User: How can a binder satisfy a site that combines a strand's backbone hydrogen-bonding groups, a hydrophobic patch and scattered acidic side chains? The target is a transposase-like Mu C-terminal domain-containing protein from Cyanophyceae.

Target sequence: MIQTFELDTEKRTESLGFIRGNITFIDGSRLYIREFVEVEISINRGKYSYHYINQKGDLIFRYDNAPHHQKLNFPSFPHHKHDRHEDNIVSSKAPFLEEVFQEIEDMNNELSL

Starting minibinder, 94 residues: QNIKIELIDPDGEIDEVIEEIKALYKEFVEGIEVDSTSKMTFDGKPATLPIKVTVTDEDGNKQKLPIEITNISSKSAAKILLELRYPPFEISLQ

Structure prediction before any mutation:
Amino acid sequence: MIQTFELDTEKRTESLGFIRGNITFIDGSRLYIREFVEVEISINRGKYSYHYINQKGDLIFRYDNAPHHQKLNFPSFPHHKHDRHEDNIVSSKAPFLEEVFQEIEDMNNELSL
Amino acid sequence: QNIKIELIDPDGEIDEVIEEIKALYKEFVEGIEVDSTSKMTFDGKPATLPIKVTVTDEDGNKQKLPIEITNISSKSAAKILLELRYPPFEISLQ
Repeated sequence: MIQTFELDTEKRTESLGFIRGNITFIDGSRLYIREFVEVEISINRGKYSYHYINQKGDLIFRYDNAPHHQKLNFPSFPHHKHDRHEDNIVSSKAPFLEEVFQEIEDMNNELSL
Repeated sequence: QNIKIELIDPDGEIDEVIEEIKALYKEFVEGIEVDSTSKMTFDGKPATLPIKVTVTDEDGNKQKLPIEITNISSKSAAKILLELRYPPFEISLQ
């Protein structure tokens, strides 16, 4: 369940937009959202970061496509996931925000087991 | 003038909101948007989600209606806002 929801959208050009969001969950965990999108015929996600932390501020995961880590030679490069620790970098399915939100809900439901 | 639409199911989705708007105005809904900055706080109770809806009347005139969706859960409000996060670029509601 969600405690607070903040979303800020800004049109930077006729076709370029920036989206910034901040979701606080009832358990004190937080999701930070950043998306740079280009819109022509369809919406194209250029750059993104979905950063999920626990109440204490510890990393749970981050999905992003910053072009660091090219030496790791992932098939999904530049898309990657930091899983539980910044140093633990794994391949990413490059999920869209709706899929990330669903992953958080699924994690919270499984903790009740 | 605030127009209020109360959800029968607090977990209703964006399609249910559109159906309620169509029932009220008998108009074709062309788009739904949020303000460029949106902030909501939930306290364990059903909330109110403010939106703006563009409707077209029988004569083809467009107008933007400020609407408050009431009796909405935090989950449904968040999903609607996430689906509408690209308001400057015209959103398909198919």

Reply: The starting binder pairs its second strand with a target strand and lays its second helix across hydrophobic and acidic residues. All structures and binding effects here come from computational prediction, not laboratory measurement. Each design is compared with the parent sequence, meaning the best one so far.

User: What does K39P+S74E+R85K do?

Reply: Predicted binding is weaker. In the parent, strand residue K39 forms a salt bridge with target E6, while helix residue R85 bridges target E35 and E98. Proline may distort the strand and lysine may fall short, but the variant cannot be placed reliably, so its contacts are unknown.

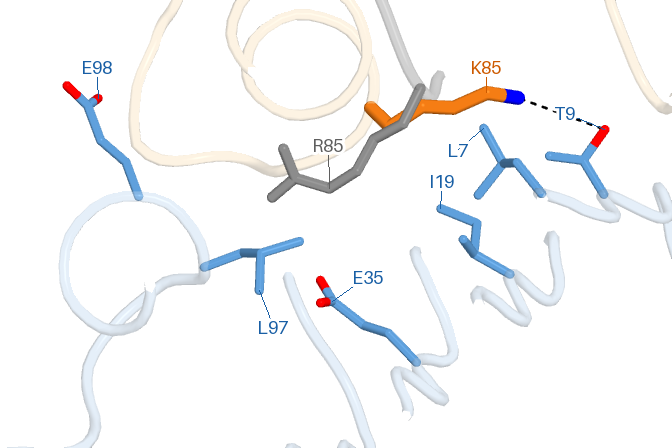
R85K near target E35, L97 and E98, with the old side chain gray, the new one orange and target residues blue. Here and below, any dashes link polar atoms that lie close in one sampled model; only those that persist from model to model count as bonds in the text.

User: And S74D+K75N+L81F, all in the helix?

Reply: It underperforms in silico, with no dependable pose. Originally S74 grazes target M1 and I2, K75 meets target E105, and L81 rests against target F5. Losing positive charge near a glutamate could hurt, as could crowding the aromatic ring.

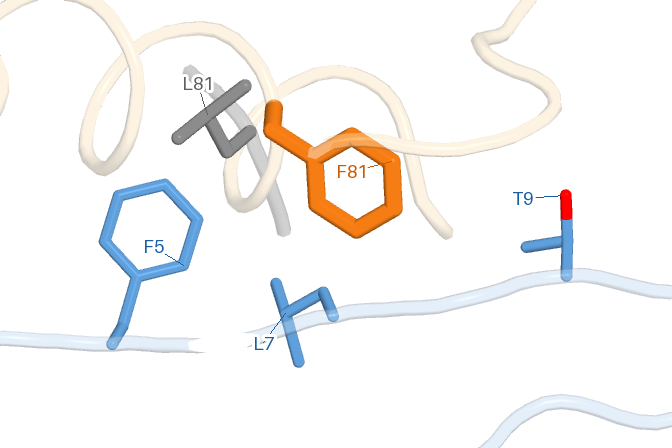
L81F beside target F5, L7 and T9.

User: What about F42L+K75A+L81V?

Reply: The modelled interaction gets weaker. The parent's loop residue F42 lies against target I2 and Q3. All three side chains shrink, which may loosen the packing, though the new arrangement is uncertain.

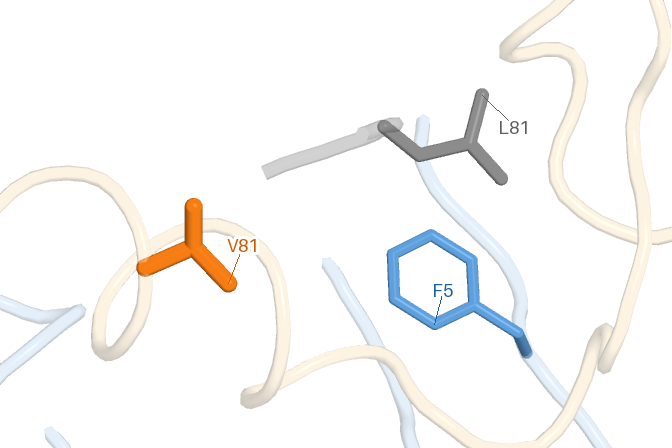
L81V overlaid on the parent's pose, beside target F5.

User: How does M40Q+Y86L fare?

Reply: It is expected to be a weaker binder, and its placement is unresolved. M40 pairs with target F5 through the backbone. On the helix, Y86 contacts target I19, V37 and I43 and hydrogen-bonds to target E35, a bond leucine's side chain cannot make.

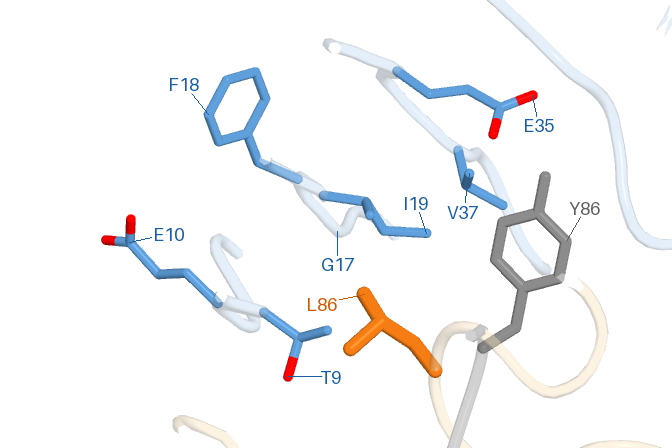
Y86L among target I19, E35 and V37.

User: What happens with S36R+F42I?

Reply: Predicted binding weakens. The parent's S36 and F42 make backbone hydrogen bonds with target T9 and Q3, respectively. Both replacements could keep such bonds in principle, and without a trustworthy pose the contacts do not explain the loss.

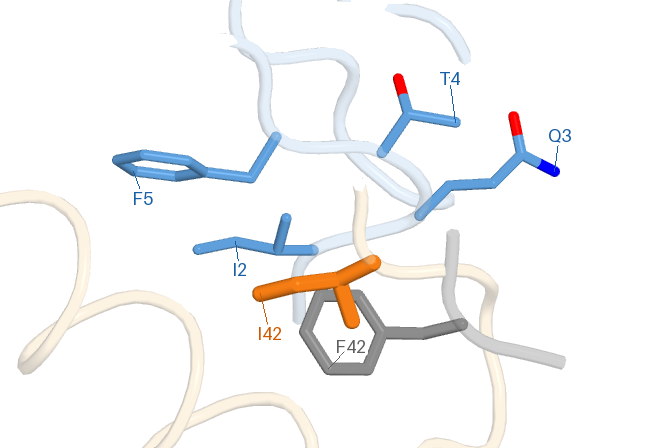
F42I overlaid on the parent's pose, near target I2 and Q3.

User: And L81M+Y86F+F89L?

Reply: This design underperforms in silico. Phenylalanine lacks the hydroxyl that Y86 offers target E35, and leucine replaces the F89 ring that meets target K11 and V39. The new geometry is unclear, but hydrophobicity alone seems insufficient along this helix.

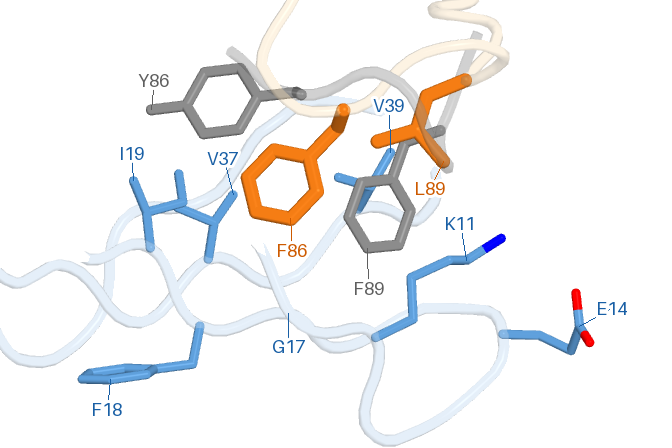
Y86F and F89L near target K11, I19, V37 and V39.

User: What follows from T41H+R85W?

Reply: The modelled interaction weakens, leaving no credible pose. Strand residue T41 only brushes target Q3 and T4, whereas R85 combines salt bridges with packing against target L7, I19 and L97. A bulky, neutral tryptophan plausibly cannot do both jobs.

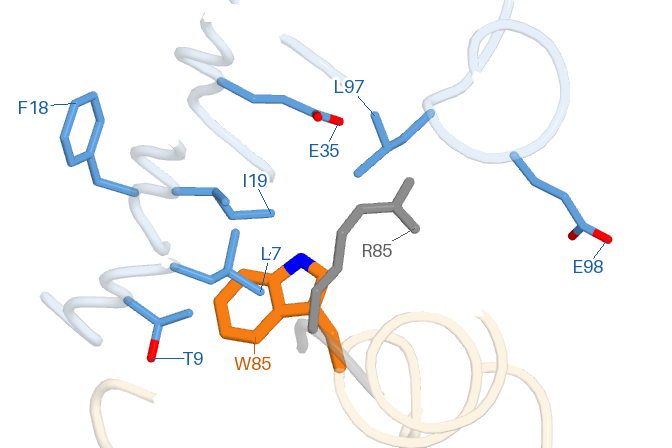
R85W among target I19, E35, L97 and E98.

User: How about S74L+L81W+Y86L?

Reply: Binding is predicted to be weaker. The Y86 hydroxyl disappears again, and tryptophan may be too large where L81 meets target F5. With placement uncertain, neither explanation can be singled out.

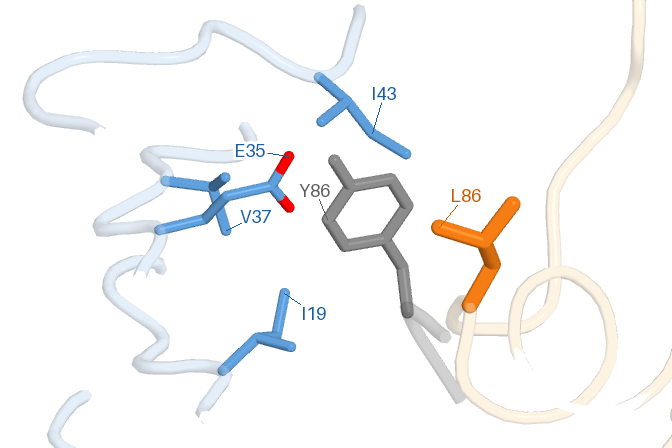
Y86L overlaid on the parent's pose, near target I19, E35, V37 and I43.

User: And S38N+S74L+R85L?

Reply: A weaker binder is expected, with no reliable orientation. S38 pairs with the backbone of target L7, and asparagine generally suits strands poorly. Leucine at 85 also has no charge to offer target E35 and E98.

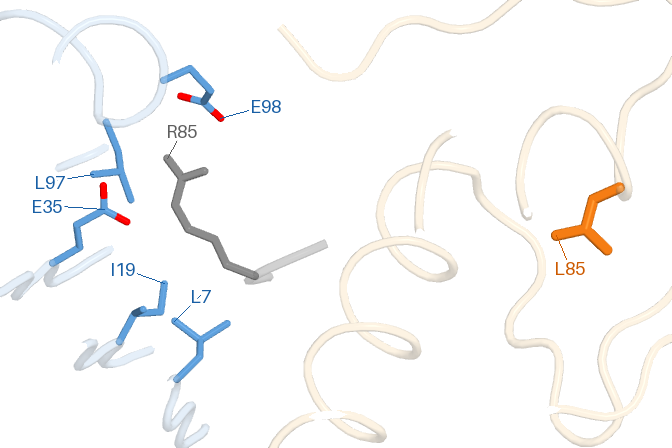
R85L overlaid on the parent's pose, near target E35, L97 and E98.

User: What does S38F+K75Y+R85D give?

Reply: It gives weaker predicted binding. The parent's K75 and R85 both lie by target glutamates; one charge is now removed and the other reversed. Repulsion is plausible, although the new contacts are undetermined.

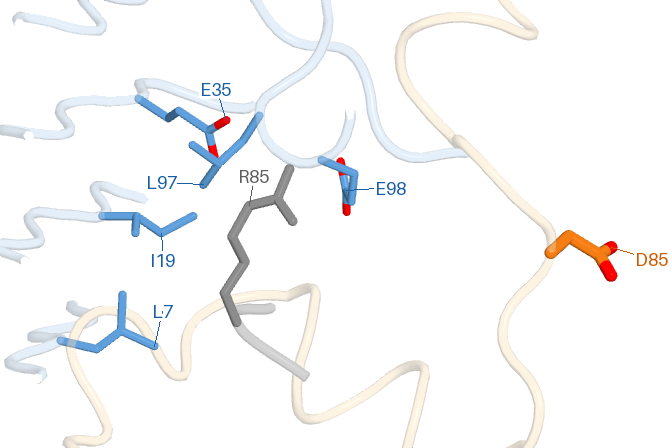
R85D overlaid on the parent's pose, near target E35 and E98.

User: What about R85A+Y86Q?

Reply: It underperforms in silico and finds no convincing pose, so the starting design remains the parent. Both original side chains cover target I19 and engage target E35, suggesting that packing and polar bonding suffer together.

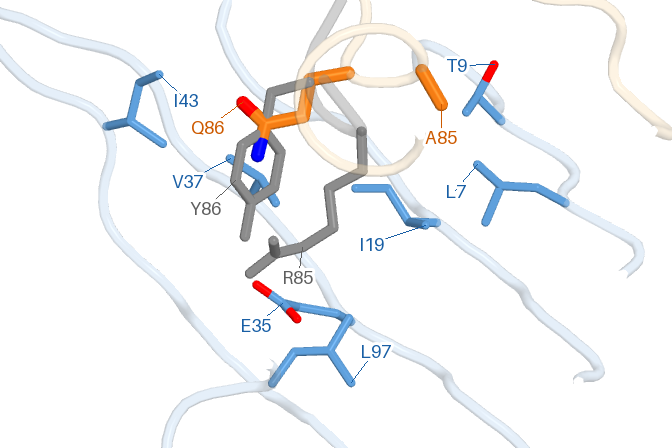
R85A and Y86Q near target I19, E35, V37 and L97.

User: How does D35K+F42H+P50N fare?

Reply: The modelled interaction gets much stronger, and this becomes the parent sequence. On the second strand, D35 only skimmed target T9, whereas K35 lies against target E10, perhaps helped by their opposite charges. H42 merely brushes target Q3 and T4, giving up the packing and backbone bond of F42. Position 50, on the third strand, has no steady target contact before or after.

The binder also shifts. M40 gains contact with target I2, L49 with target F5, and S74 with target M1. Meanwhile A78 and L82 leave target F5, and K79 leaves target F101. No single substitution can take the credit.

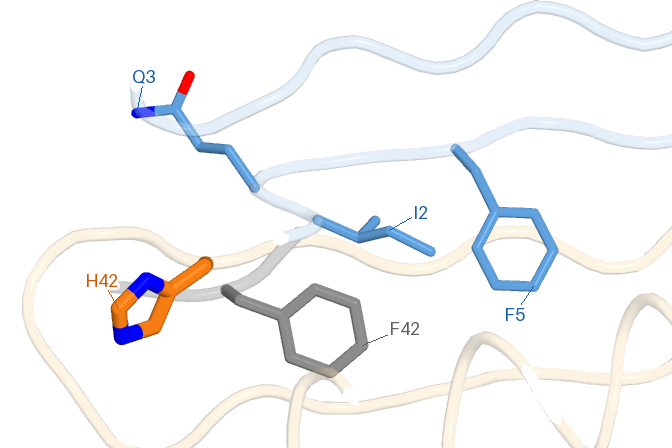
F42H beside target I2, Q3 and F5.

User: What does L49S+E90K+L93R do?

Reply: Predicted binding is far weaker, and the pose becomes doubtful. In the parent, third-strand L49 touches target F5, helix residue E90 touches target I43, and loop residue L93 touches target V39. Replacing both leucines with polar residues probably sacrifices hydrophobic contact.

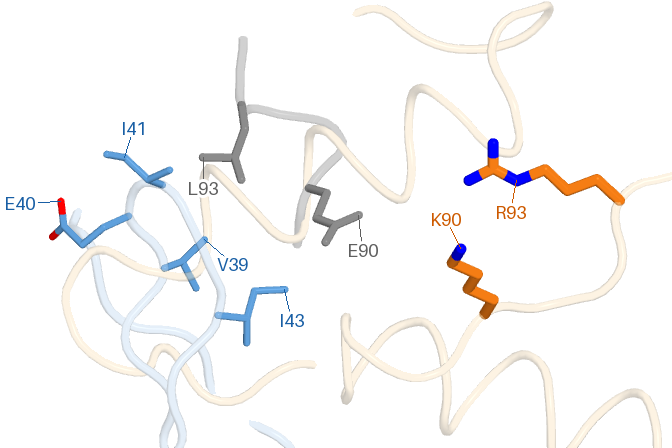
E90K and L93R overlaid on the parent's pose, near target V39 and I43.

User: And Y86T+F89Y+E90I?

Reply: It underperforms by a wide margin in silico. T86 loses the hydrogen bond to target E35 and retains only a glancing contact with target I19. Y89 keeps target K11, G17 and V39 but loses target T9, I19, V37 and I43, while I90 scarcely reaches target I43.

Elsewhere, H42 gains a backbone bond to target Q3 and R85 reaches target L7, but S74 leaves target M1 and L81 leaves target I23 and F101. Thinner packing along the helix likely outweighs the gains.

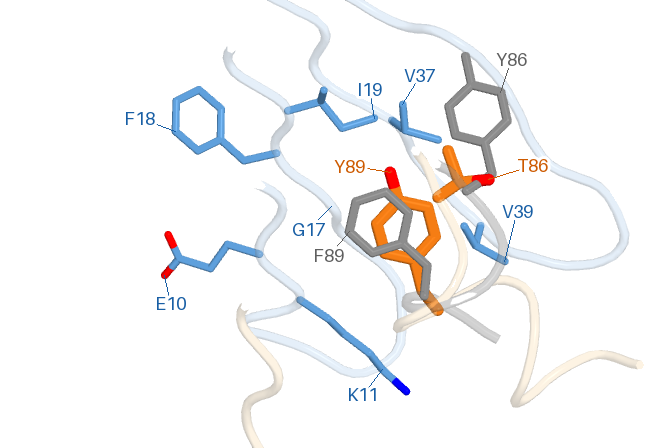
F89Y and Y86T near target K11, G17, I19 and V39.

User: What happens with E33L+V34N?

Reply: The modelled interaction gets much weaker. Strand residue E33 sits near the like-charged target E10, so removing it might seem helpful. However, V34 pairs with the backbone of target K11, and asparagine may support that strand less well than valine. No dependable pose is available to check this.

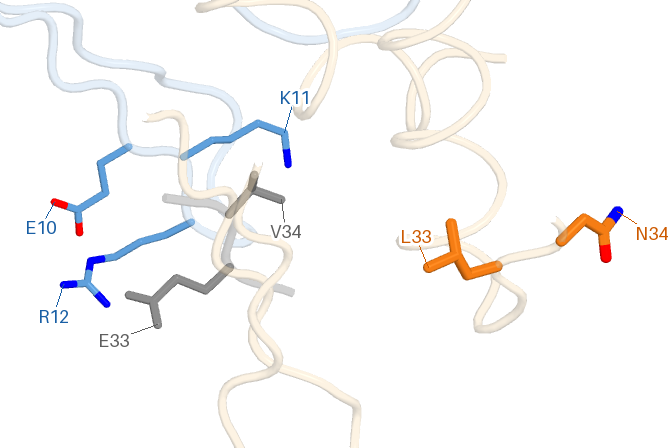
E33L and V34N overlaid on the parent's pose, near target E10, K11 and R12.

User: How about S36Y+S74L+R85V?

Reply: It is expected to be a far weaker binder, of uncertain placement. In the parent, S36 hydrogen-bonds with target T9, S74 bonds to the backbone of target I2, and R85 bridges target E35 and E98. Leucine and valine cannot reproduce those polar side-chain interactions, and tyrosine may crowd the strand.

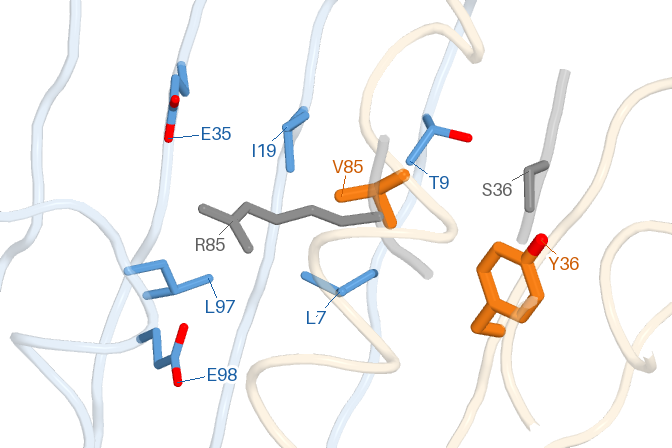
R85V and S36Y near target T9, E35 and E98.

User: What does S38I+A78L give?

Reply: It outperforms the parent in silico and is carried forward. I38 keeps serine's backbone bond with target L7 and adds packing against target F5 and L7. On the helix, L78 keeps alanine's contact with target F101 and also reaches target I2. Larger nonpolar side chains plausibly fill spare room, though their contributions cannot be separated. L93 also gains target K11 and R12, while M40 loses target I2 and F89 loses target I43.

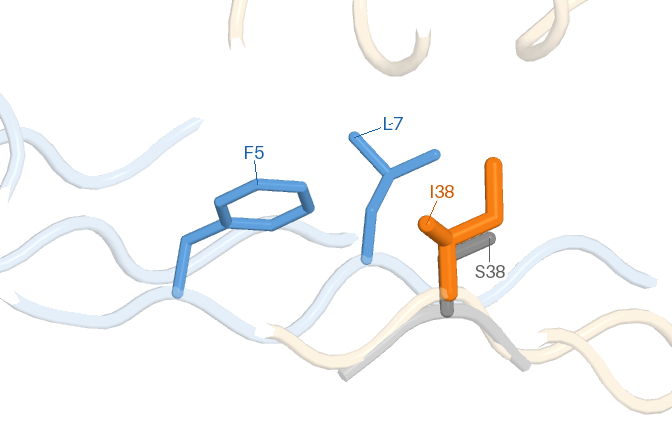
S38I beside target F5 and L7.

User: And E33Y+S74D+R85K?

Reply: Predicted binding is much weaker, with no settled pose. In this parent, E33 forms a salt bridge with target R12, S74 bonds to the backbone of target I2, and R85 pairs with target E98. Tyrosine removes a charge, aspartate cannot donate a hydrogen bond as serine can, and lysine may not match arginine's reach.

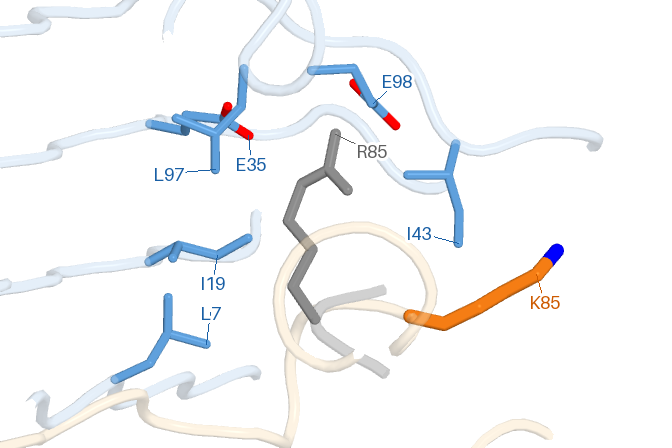
R85K overlaid on the parent's pose, near target I19, L97 and E98.

User: Which design is best overall?

Reply: The one carrying D35K+S38I+F42H+P50N+A78L. Its interface is confidently modelled, and it is expected to be a much stronger binder than the starting design.

Final sequence: QNIKIELIDPDGEIDEVIEEIKALYKEFVEGIEVKSTIKMTHDGKPATLNIKVTVTDEDGNKQKLPIEITNISSKSALKILLELRYPPFEISLQ

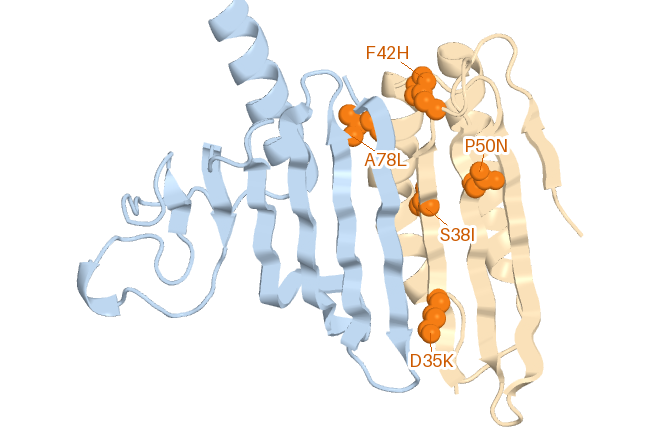
The final complex, with the target pale blue, the binder pale orange and side chains that differ from the start as orange spheres.

User: What does this target want from a binder?

Reply: The predictions favor a strand whose positions 34, 36, 38 and 40 pair with the backbone of target K11, T9, L7 and F5. Complementary charges accompany it, with binder E33 by target R12 and K35 by target E10. They also favor nonpolar side chains at binder positions 38, 49, 78, 81 and 82, covering the patch around target F5, L7 and F101.

Along the helix, the preferred pattern has serine at 74 bonding to the target backbone, arginine at 85 pairing with target E98, tyrosine at 86 bonding to target E35, and phenylalanine at 89 over target I19, V37 and V39.

The predictions argue against poor strand formers in the paired strand, polar replacements for the contacting leucines, and replacing S74, L81, R85 or Y86. Every design changes several positions, so these preferences are inferred from combinations.